The target was the chaperone modulatory protein CbpM.

Target sequence: MSRHYTVRETLVAVPDLSSGQLDRYIRVGVVRPISSAEGPVFREIDIARLSLLVDLTEGFALDDEALGLVMSLLDQLHGARADMRAMLDAVAQEPAETRARLSRAIHEIRVVVRR

Starting nanobody, numbered sequentially along the chain: QVQLQESGGGLVQPGGSLRLSCAASGFTFSDNWMYWVRQAPEKGLEWVSTIAVDPDIIYYKDSVKGRFTVSRDNAKNTLYLQMNSLKPEDAAQYYCAKLLDLDDDKVRGSPEHMYRGQGTQVTVSS

Co-folded model of the target and the binder:
Amino acid sequence: MSRHYTVRETLVAVPDLSSGQLDRYIRVGVVRPISSAEGPVFREIDIARLSLLVDLTEGFALDDEALGLVMSLLDQLHGARADMRAMLDAVAQEPAETRARLSRAIHEIRVVVRR
Amino acid sequence: QVQLQESGGGLVQPGGSLRLSCAASGFTFSDNWMYWVRQAPEKGLEWVSTIAVDPDIIYYKDSVKGRFTVSRDNAKNTLYLQMNSLKPEDAAQYYCAKLLDLDDDKVRGSPEHMYRGQGTQVTVSS
């Protein structure tokens, strides 16, 4: 079960994160707290996102638009990888000969696309 | 040395309105998320509303959405709560609050709560 973090717990959990930075990330839309009976809280995955956001803004001096773009591209990459894993799981239900033929076809497609 | 002083409570009929104020001192008000919480007799402390450093980032308890409006004036170090369409279940002691600073938390090692003021009483009765 995922743990939820209050604003204070979040600032403790991400030591280089300030209240001003947290407001910036929320305003840009790269992190979004959820409502709870005790006010806004953050999920455990949000803690990981905030750690990455702090590292990115310390390392690369990104403006808000660039930060939003980078995080959007990372989310799209993770989505594409999850879709690929789902397709591979579905293919794994097929007979071995079918799997081998699909693997070769995918390889040939990749060679053509890279060109 | 954090000081929070709530005011503006009183007696109002159901459907009425009140505007609460909270004067803040002893910390940099504009750098802090601010909270309204309330406590009815024989009940625990209940979160009502939160406003971030960016005053357009606001959260409300579901039961008060559309009726209450939180705002802040950083030039006056003052937090406000406009309460409209008041119901008997809104009757409570209302407190303005802020999170403990991270430096205070580290020094004390406390798992900590919020600083809050003495509160202001809101009574709703016909």

All structures and effects described here came from comparing computer predictions of the complex, and none was measured.

The first variant carried I57W in the binder's CDR2, and its predicted effect was negative. Ile57 had rested against Ile26, a hydrophobic residue on a target helix. With tryptophan in its place, the nanobody could not be positioned reliably on the target, so there were no trustworthy new contacts to examine. A plausible inference was that the site suited a compact aliphatic side chain better than a broad, rigid indole. The starting design remained the incumbent.

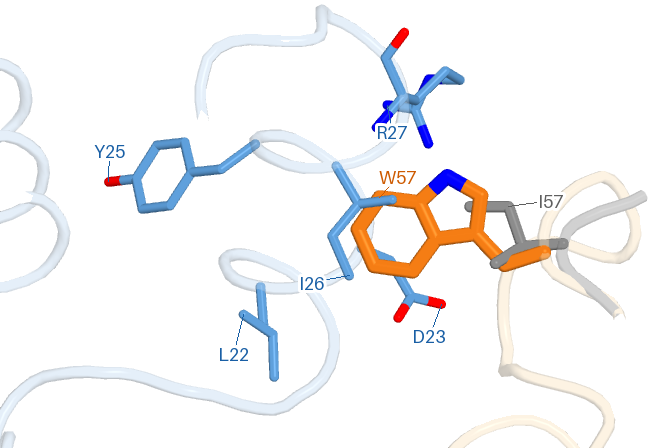
I57W is overlaid on the earlier design's pose near target Leu22, Asp23, Tyr25, Ile26 and Arg27, with the old side chain gray, the new one orange and the target's residues blue. Dashes in these pictures mark polar contacts in a single prediction; the text goes by what most predictions agree on, which may be fewer bonds.

Y35K, in CDR1, was expected to reduce affinity. The binder's Tyr35 had only grazed the target's Val7, yet the lysine variant had no dependable binding geometry. So light a contact did not explain the loss by itself. The aromatic ring may have supported neighbouring binder residues, or a charged amine may have been costly to bury near the valine. Tyrosine was retained.

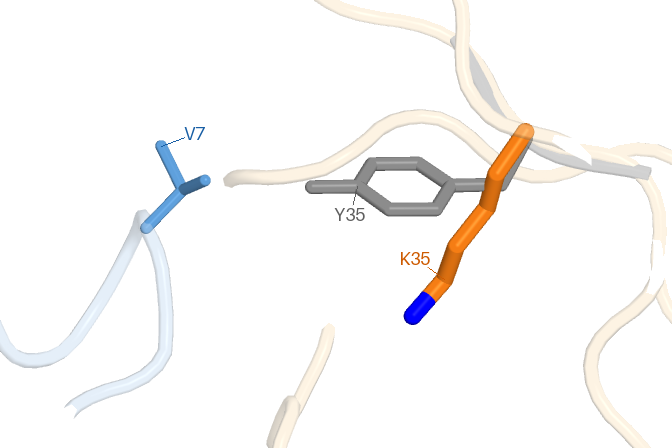
The Y35K edit is shown beside the target's Val7.

The CDR2 edit V53L was expected to enhance affinity. Val53 had lain against the target's Asp23 and formed a backbone hydrogen bond with it. Leucine preserved both interactions and also reached the target's Ser19, about a turn away on the same helix. Its extra carbon probably let it cover more of the helix face without disturbing the existing hydrogen bond. This variant became the incumbent, and Leu53 was carried forward.

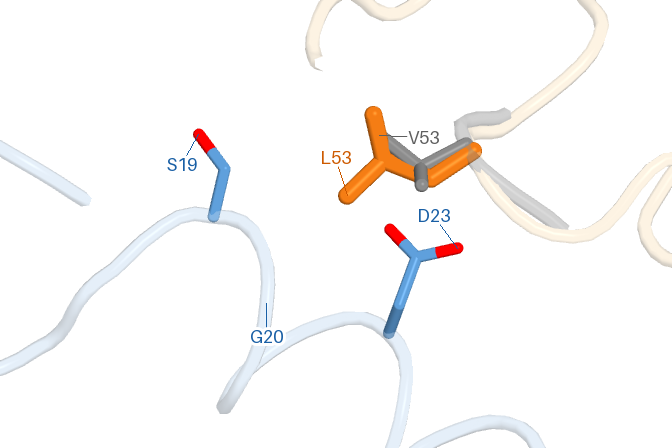
V53L appears with Ser19, Gly20 and Asp23 of the target.

For L102W, in CDR3, the predicted effect was negative. Leu102 had contacted the target's Leu11 in the starting design, but in the incumbent it only brushed the target's Arg8 and Val12. Tryptophan made no consistent contact with the target at all. A larger hydrophobic group helps only if it finds a surface to lie on, and this ring apparently found none. The edit was dropped.

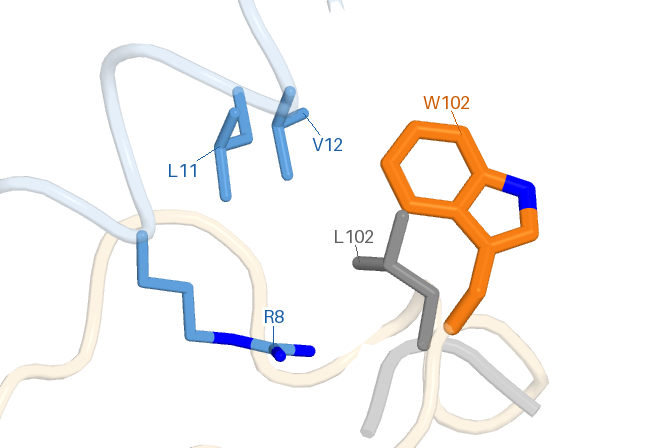
The close-up of L102W includes target residues Arg8, Leu11 and Val12.

A52H, in CDR2, left predicted affinity essentially unchanged. Where Ala52 had scarcely reached the target's Asp23, histidine sat against it and formed a hydrogen bond. The nanobody also shifted, bringing its Trp33 onto the target's Pro40 and its Arg108 into a salt bridge with the target's Glu9. In exchange, the binder's Leu53 left the target's Ser19, and both Leu53 and neighbouring Asp54 lost their backbone hydrogen bonds to Asp23. The gains and losses seemed to cancel, showing how a new hydrogen bond can come at the expense of existing ones. The incumbent kept Ala52.

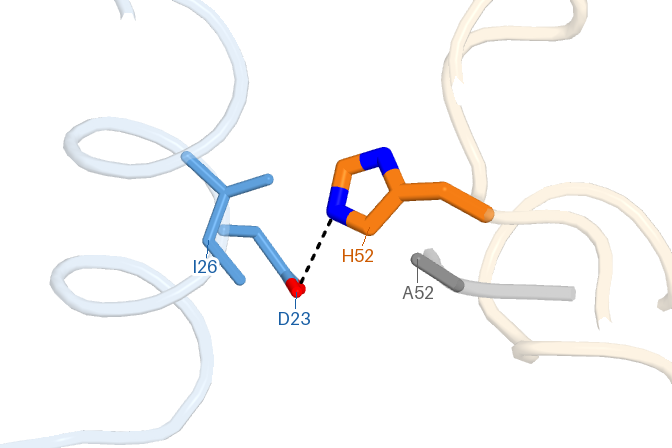
A52H is drawn with the target's Asp23 and Ile26.

The framework edit T50M had a strongly negative predicted effect. Thr50 had fitted against Pro40 in a target loop, a residue also contacted by the binder's Trp47 and Tyr59 in the starting design. No credible arrangement of the complex emerged with methionine. The likely reason was crowding: a short threonine could share the proline with those aromatic residues, whereas a longer side chain might have pushed the loop away. Thr50 stayed.

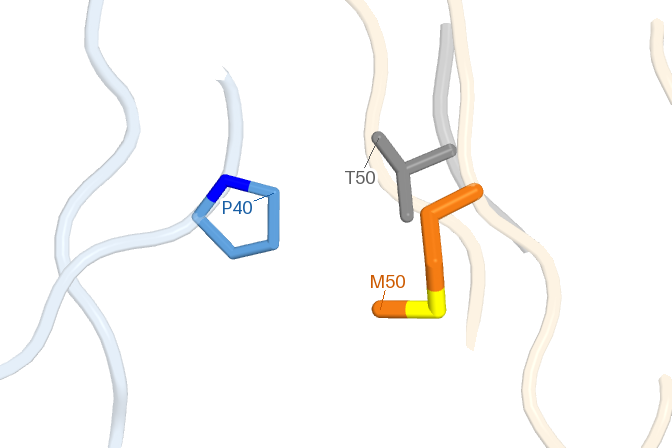
T50M is shown next to Pro40 of the target.

I57R was expected to reduce affinity sharply. In the incumbent, Ile57 lay against both Ile26 and Arg27 of the target, while the arginine variant's placement was too uncertain to interpret. Arginine may have spoiled the hydrophobic match with Ile26 and brought a positive charge close to Arg27, with no evident rescue from the target's nearby Asp23. Together with I57W, this suggested that the position preferred a nonpolar side chain of modest size. The incumbent was unchanged.

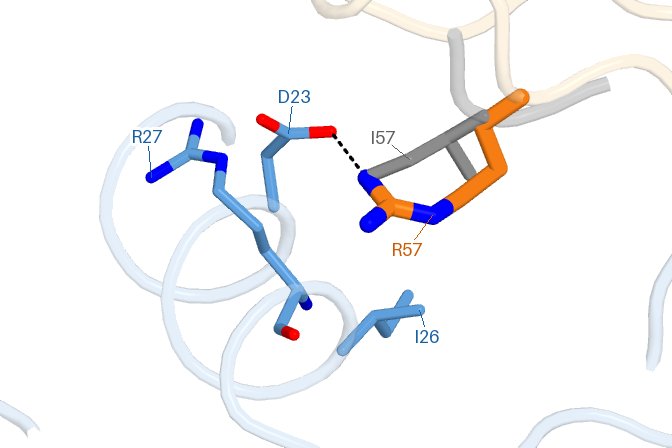
The view of I57R includes target residues Asp23, Ile26 and Arg27.

With P111I, in CDR3, the predicted effect was positive. Pro111 had made a backbone hydrogen bond to the target's Arg8 in the starting design, but it had no persistent target contact in the incumbent. Isoleucine settled against Glu38 in the target loop, although the binder's Leu99 lost its contact with the target's Val7. Glutamate has a short hydrocarbon stretch that an aliphatic group can lie along, which may have accounted for the gain. Releasing proline's constraint on the backbone could also have contributed. The variant, now carrying Leu53 and Ile111, became the incumbent.

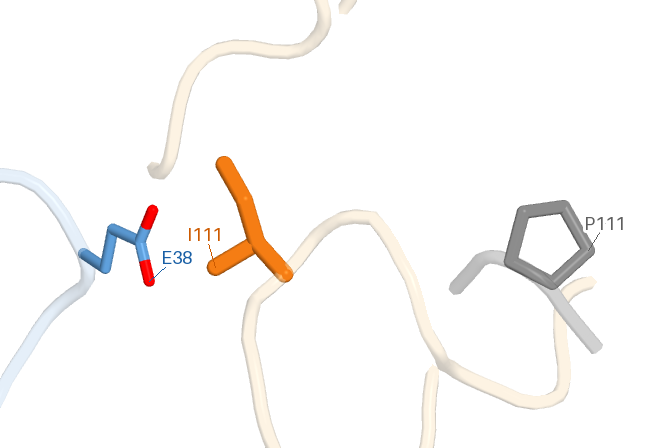
P111I is shown near the target's Glu38, with the old binder superimposed on the new pose.

The CDR3 edit R108S was neutral for predicted affinity. Arg108 had been close to the target's Arg3, a potentially repulsive pairing. Serine removed that charge and made only glancing contact with the target's Glu9, while the binder's Leu102 regained its contact with the target's Leu11. These apparently helpful changes brought no clear benefit, perhaps because flexible arginines exposed to water repel each other only weakly. The edit was not carried forward.

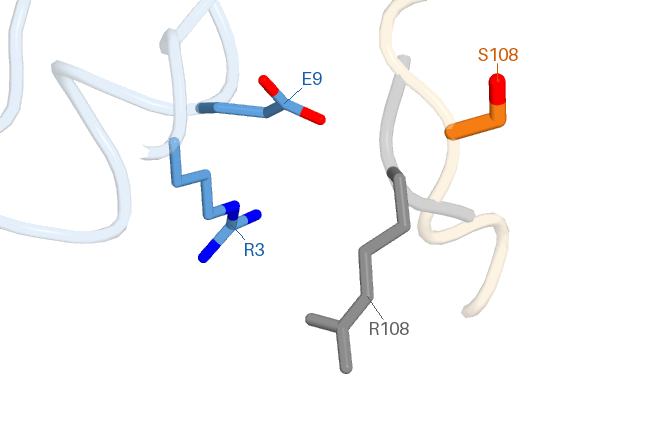
R108S appears with the target's Arg3 and Glu9.

At the same position, R108Y made no appreciable difference to expected affinity. Tyrosine likewise removed the positive charge near the target's Arg3 and only skimmed its Glu9. Since a small polar residue and a large aromatic one both fared about as well as arginine, this side chain probably contributed little to the interface. Arg108 remained in the incumbent.

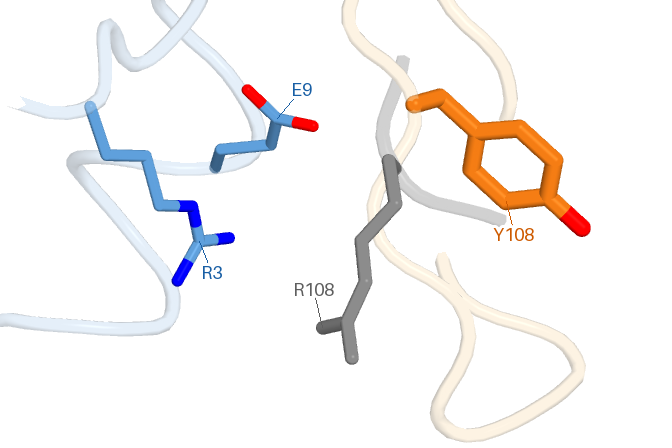
R108Y is drawn alongside target residues Arg3 and Glu9.

A large reduction in affinity was predicted for D104W, in CDR3. Asp104 had no stable contact with the target, and tryptophan achieved only a faint touch on the target's Val12. The contacts did not account for so large an effect. Aspartate often stabilises turns and is comfortable in solvent, so a bulky hydrophobic replacement might have altered the shape of CDR3, though this remained conjecture. Asp104 was kept.

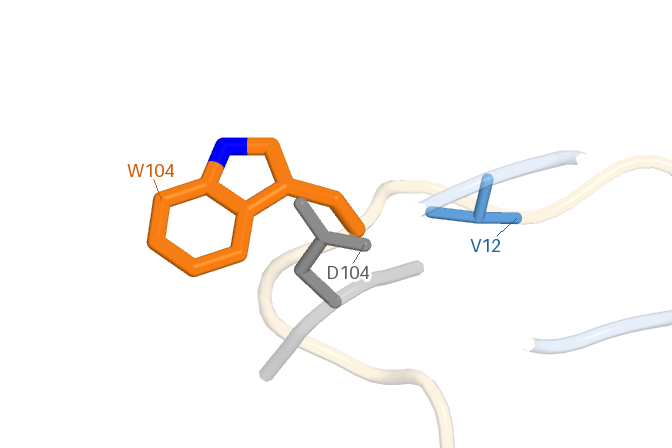
The D104W edit is shown with Val12 of the target.

L100F, also in CDR3, was expected to leave affinity about where it was. Leucine had been at the edge of contact with the target's Arg8, and phenylalanine was no more engaged. An aromatic ring can stack on arginine's guanidinium group, but that requires a close approach, which the loop did not appear to provide. The incumbent retained Leu100.

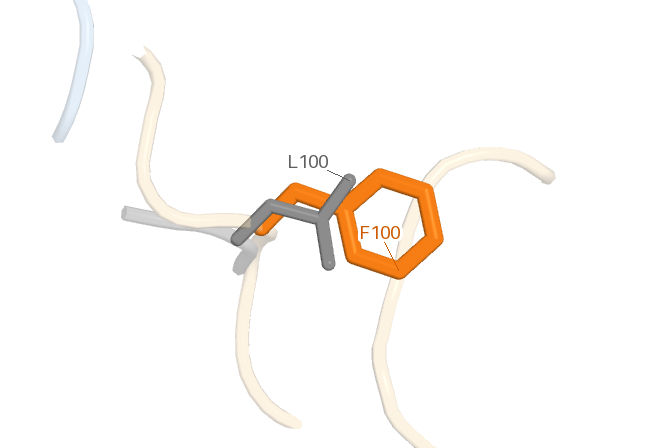
L100F is shown alone, with no target residue near enough to be drawn.

The neighbouring edit L99D was expected to enhance affinity. Leu99 had leaned on the target's Arg8, and aspartate maintained that contact. The new interactions arose elsewhere: the binder's Leu100 and Asp101 gained backbone hydrogen bonds to Arg8, and its Trp33 gained contact with the target's Leu22. A short, negatively charged side chain plausibly suited the arginine and let CDR3 close around it. No salt bridge from Asp99 was evident, however, so the benefit may have come largely from the way the loop settled. Asp99 joined Leu53 and Ile111 in the new incumbent.

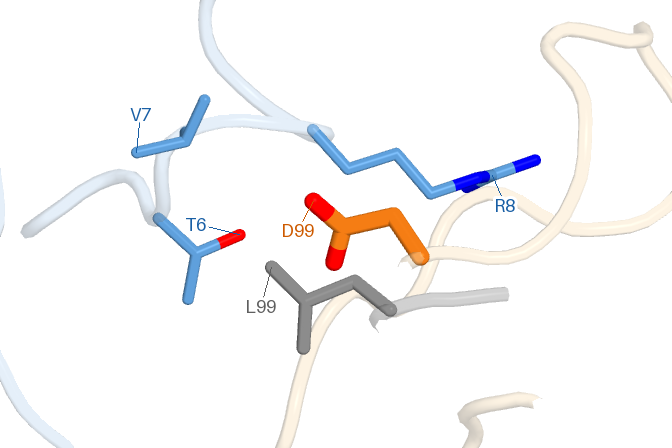
L99D appears with target residues Thr6, Val7 and Arg8.

The predicted effect of G109Y, in CDR3, was negligible. Gly109 had formed a backbone hydrogen bond to the target's Glu9. Tyrosine kept that bond and spread across the target's Arg8, Glu9 and Val12, and the binder's Leu102 gained a backbone hydrogen bond to Arg8. Other binder residues paid for this: Leu100 no longer lay against Arg8, Lys106 lost its backbone hydrogen bond to it, and Leu102 left the target's Leu11. The ring seemed to redistribute the loop's contacts without improving the overall fit, and Gly109 stayed.

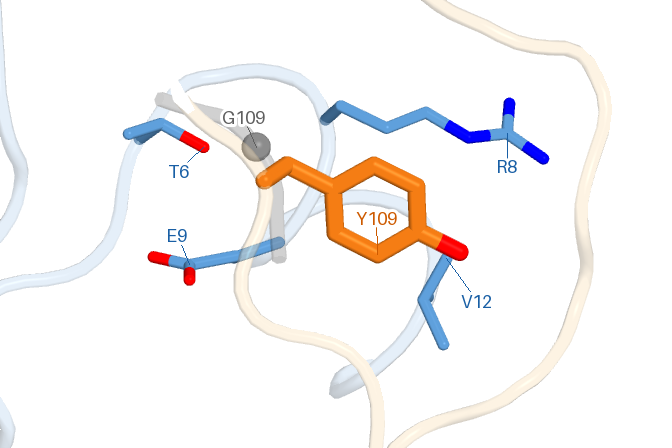
G109Y is drawn with the target's Thr6, Arg8, Glu9 and Val12.

L53G, in CDR2, was expected neither to enhance nor to reduce affinity appreciably. Glycine gave up leucine's side-chain contacts with the target's Ser19 and Asp23 but kept the backbone hydrogen bond to Asp23. The binder's Asp31 gained a backbone hydrogen bond to Ser19 and its Asp54 moved against Asp23, while its Ile57 lost contact with the target's Arg27. Leucine had outperformed valine, so size alone could not explain this position. Leucine apparently reached Ser19 directly, whereas glycine may have made room for other residues to engage the same helix. The incumbent kept Leu53.

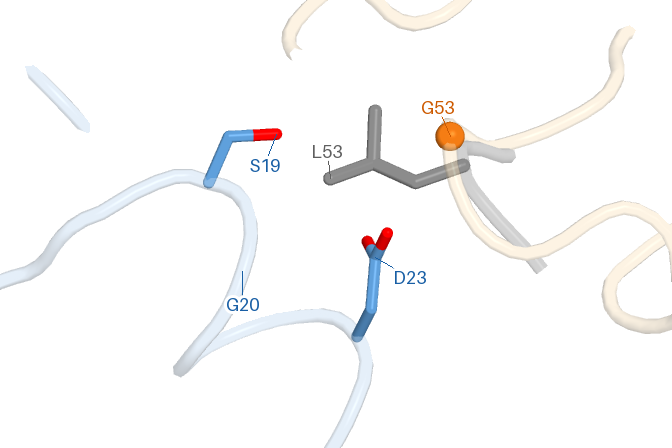
The close-up of L53G includes Ser19, Gly20 and Asp23 of the target.

The best design overall combined V53L, P111I and L99D. Its interface was modelled with confidence, and the edits together were expected to enhance affinity greatly over the starting nanobody.

Final sequence: QVQLQESGGGLVQPGGSLRLSCAASGFTFSDNWMYWVRQAPEKGLEWVSTIALDPDIIYYKDSVKGRFTVSRDNAKNTLYLQMNSLKPEDAAQYYCAKDLDLDDDKVRGSIEHMYRGQGTQVTVSS

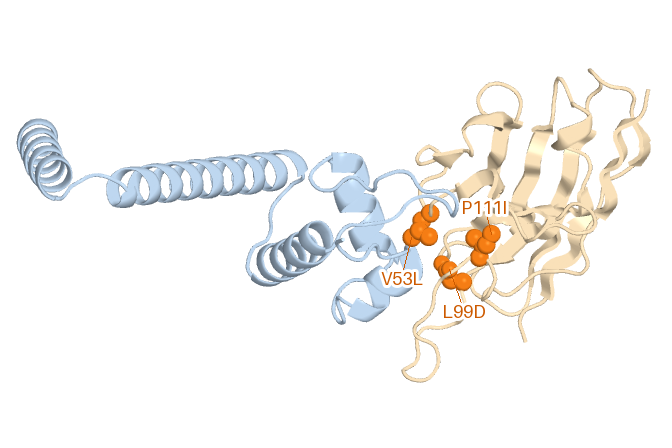
The whole final complex is shown with the target in pale blue, the binder in pale orange and the side chains that differ from the start as orange spheres.

The predictions favoured a binder that engaged the target around Arg8, along the helix bearing Asp23, and over the loop leading to Pro40. At the target's Arg8, much of the recognition came from backbone hydrogen bonds involving the binder's Leu100, Asp101, Lys106 and Val107. Nearby, binder Gly109 bonded to target Glu9, and binder Leu102 covered target Leu11. This arrangement was better served by a short acidic residue at binder position 99 than by leucine. Added aromatic bulk in CDR3 was neutral at positions 100, 108 and 109, unfavourable at 102 and strongly unfavourable at 104, where aspartate was worth keeping despite its lack of direct contact.

Along the helix, the favoured design held the target's Asp23 through a hydrogen bond from binder Trp33 and backbone hydrogen bonds from binder positions 53 and 54. Trp33 also covered the target's hydrophobic Val7, Leu22 and Ile26. In the binder, position 53 did better with leucine than valine and about equally well with glycine, while position 57 preferred compact, nonpolar isoleucine to tryptophan and especially to arginine.

The target loop was met by the binder's aromatic Trp47 and Tyr59, neither of which was varied, together with a small threonine at position 50 and an aliphatic isoleucine at 111. The predictions argued against lengthening Thr50 to methionine or exchanging the binder's Tyr35 for lysine. Overall, they favoured modestly sized side chains that extended an existing fit while preserving the backbone hydrogen bonds to the target's Arg8 and Asp23.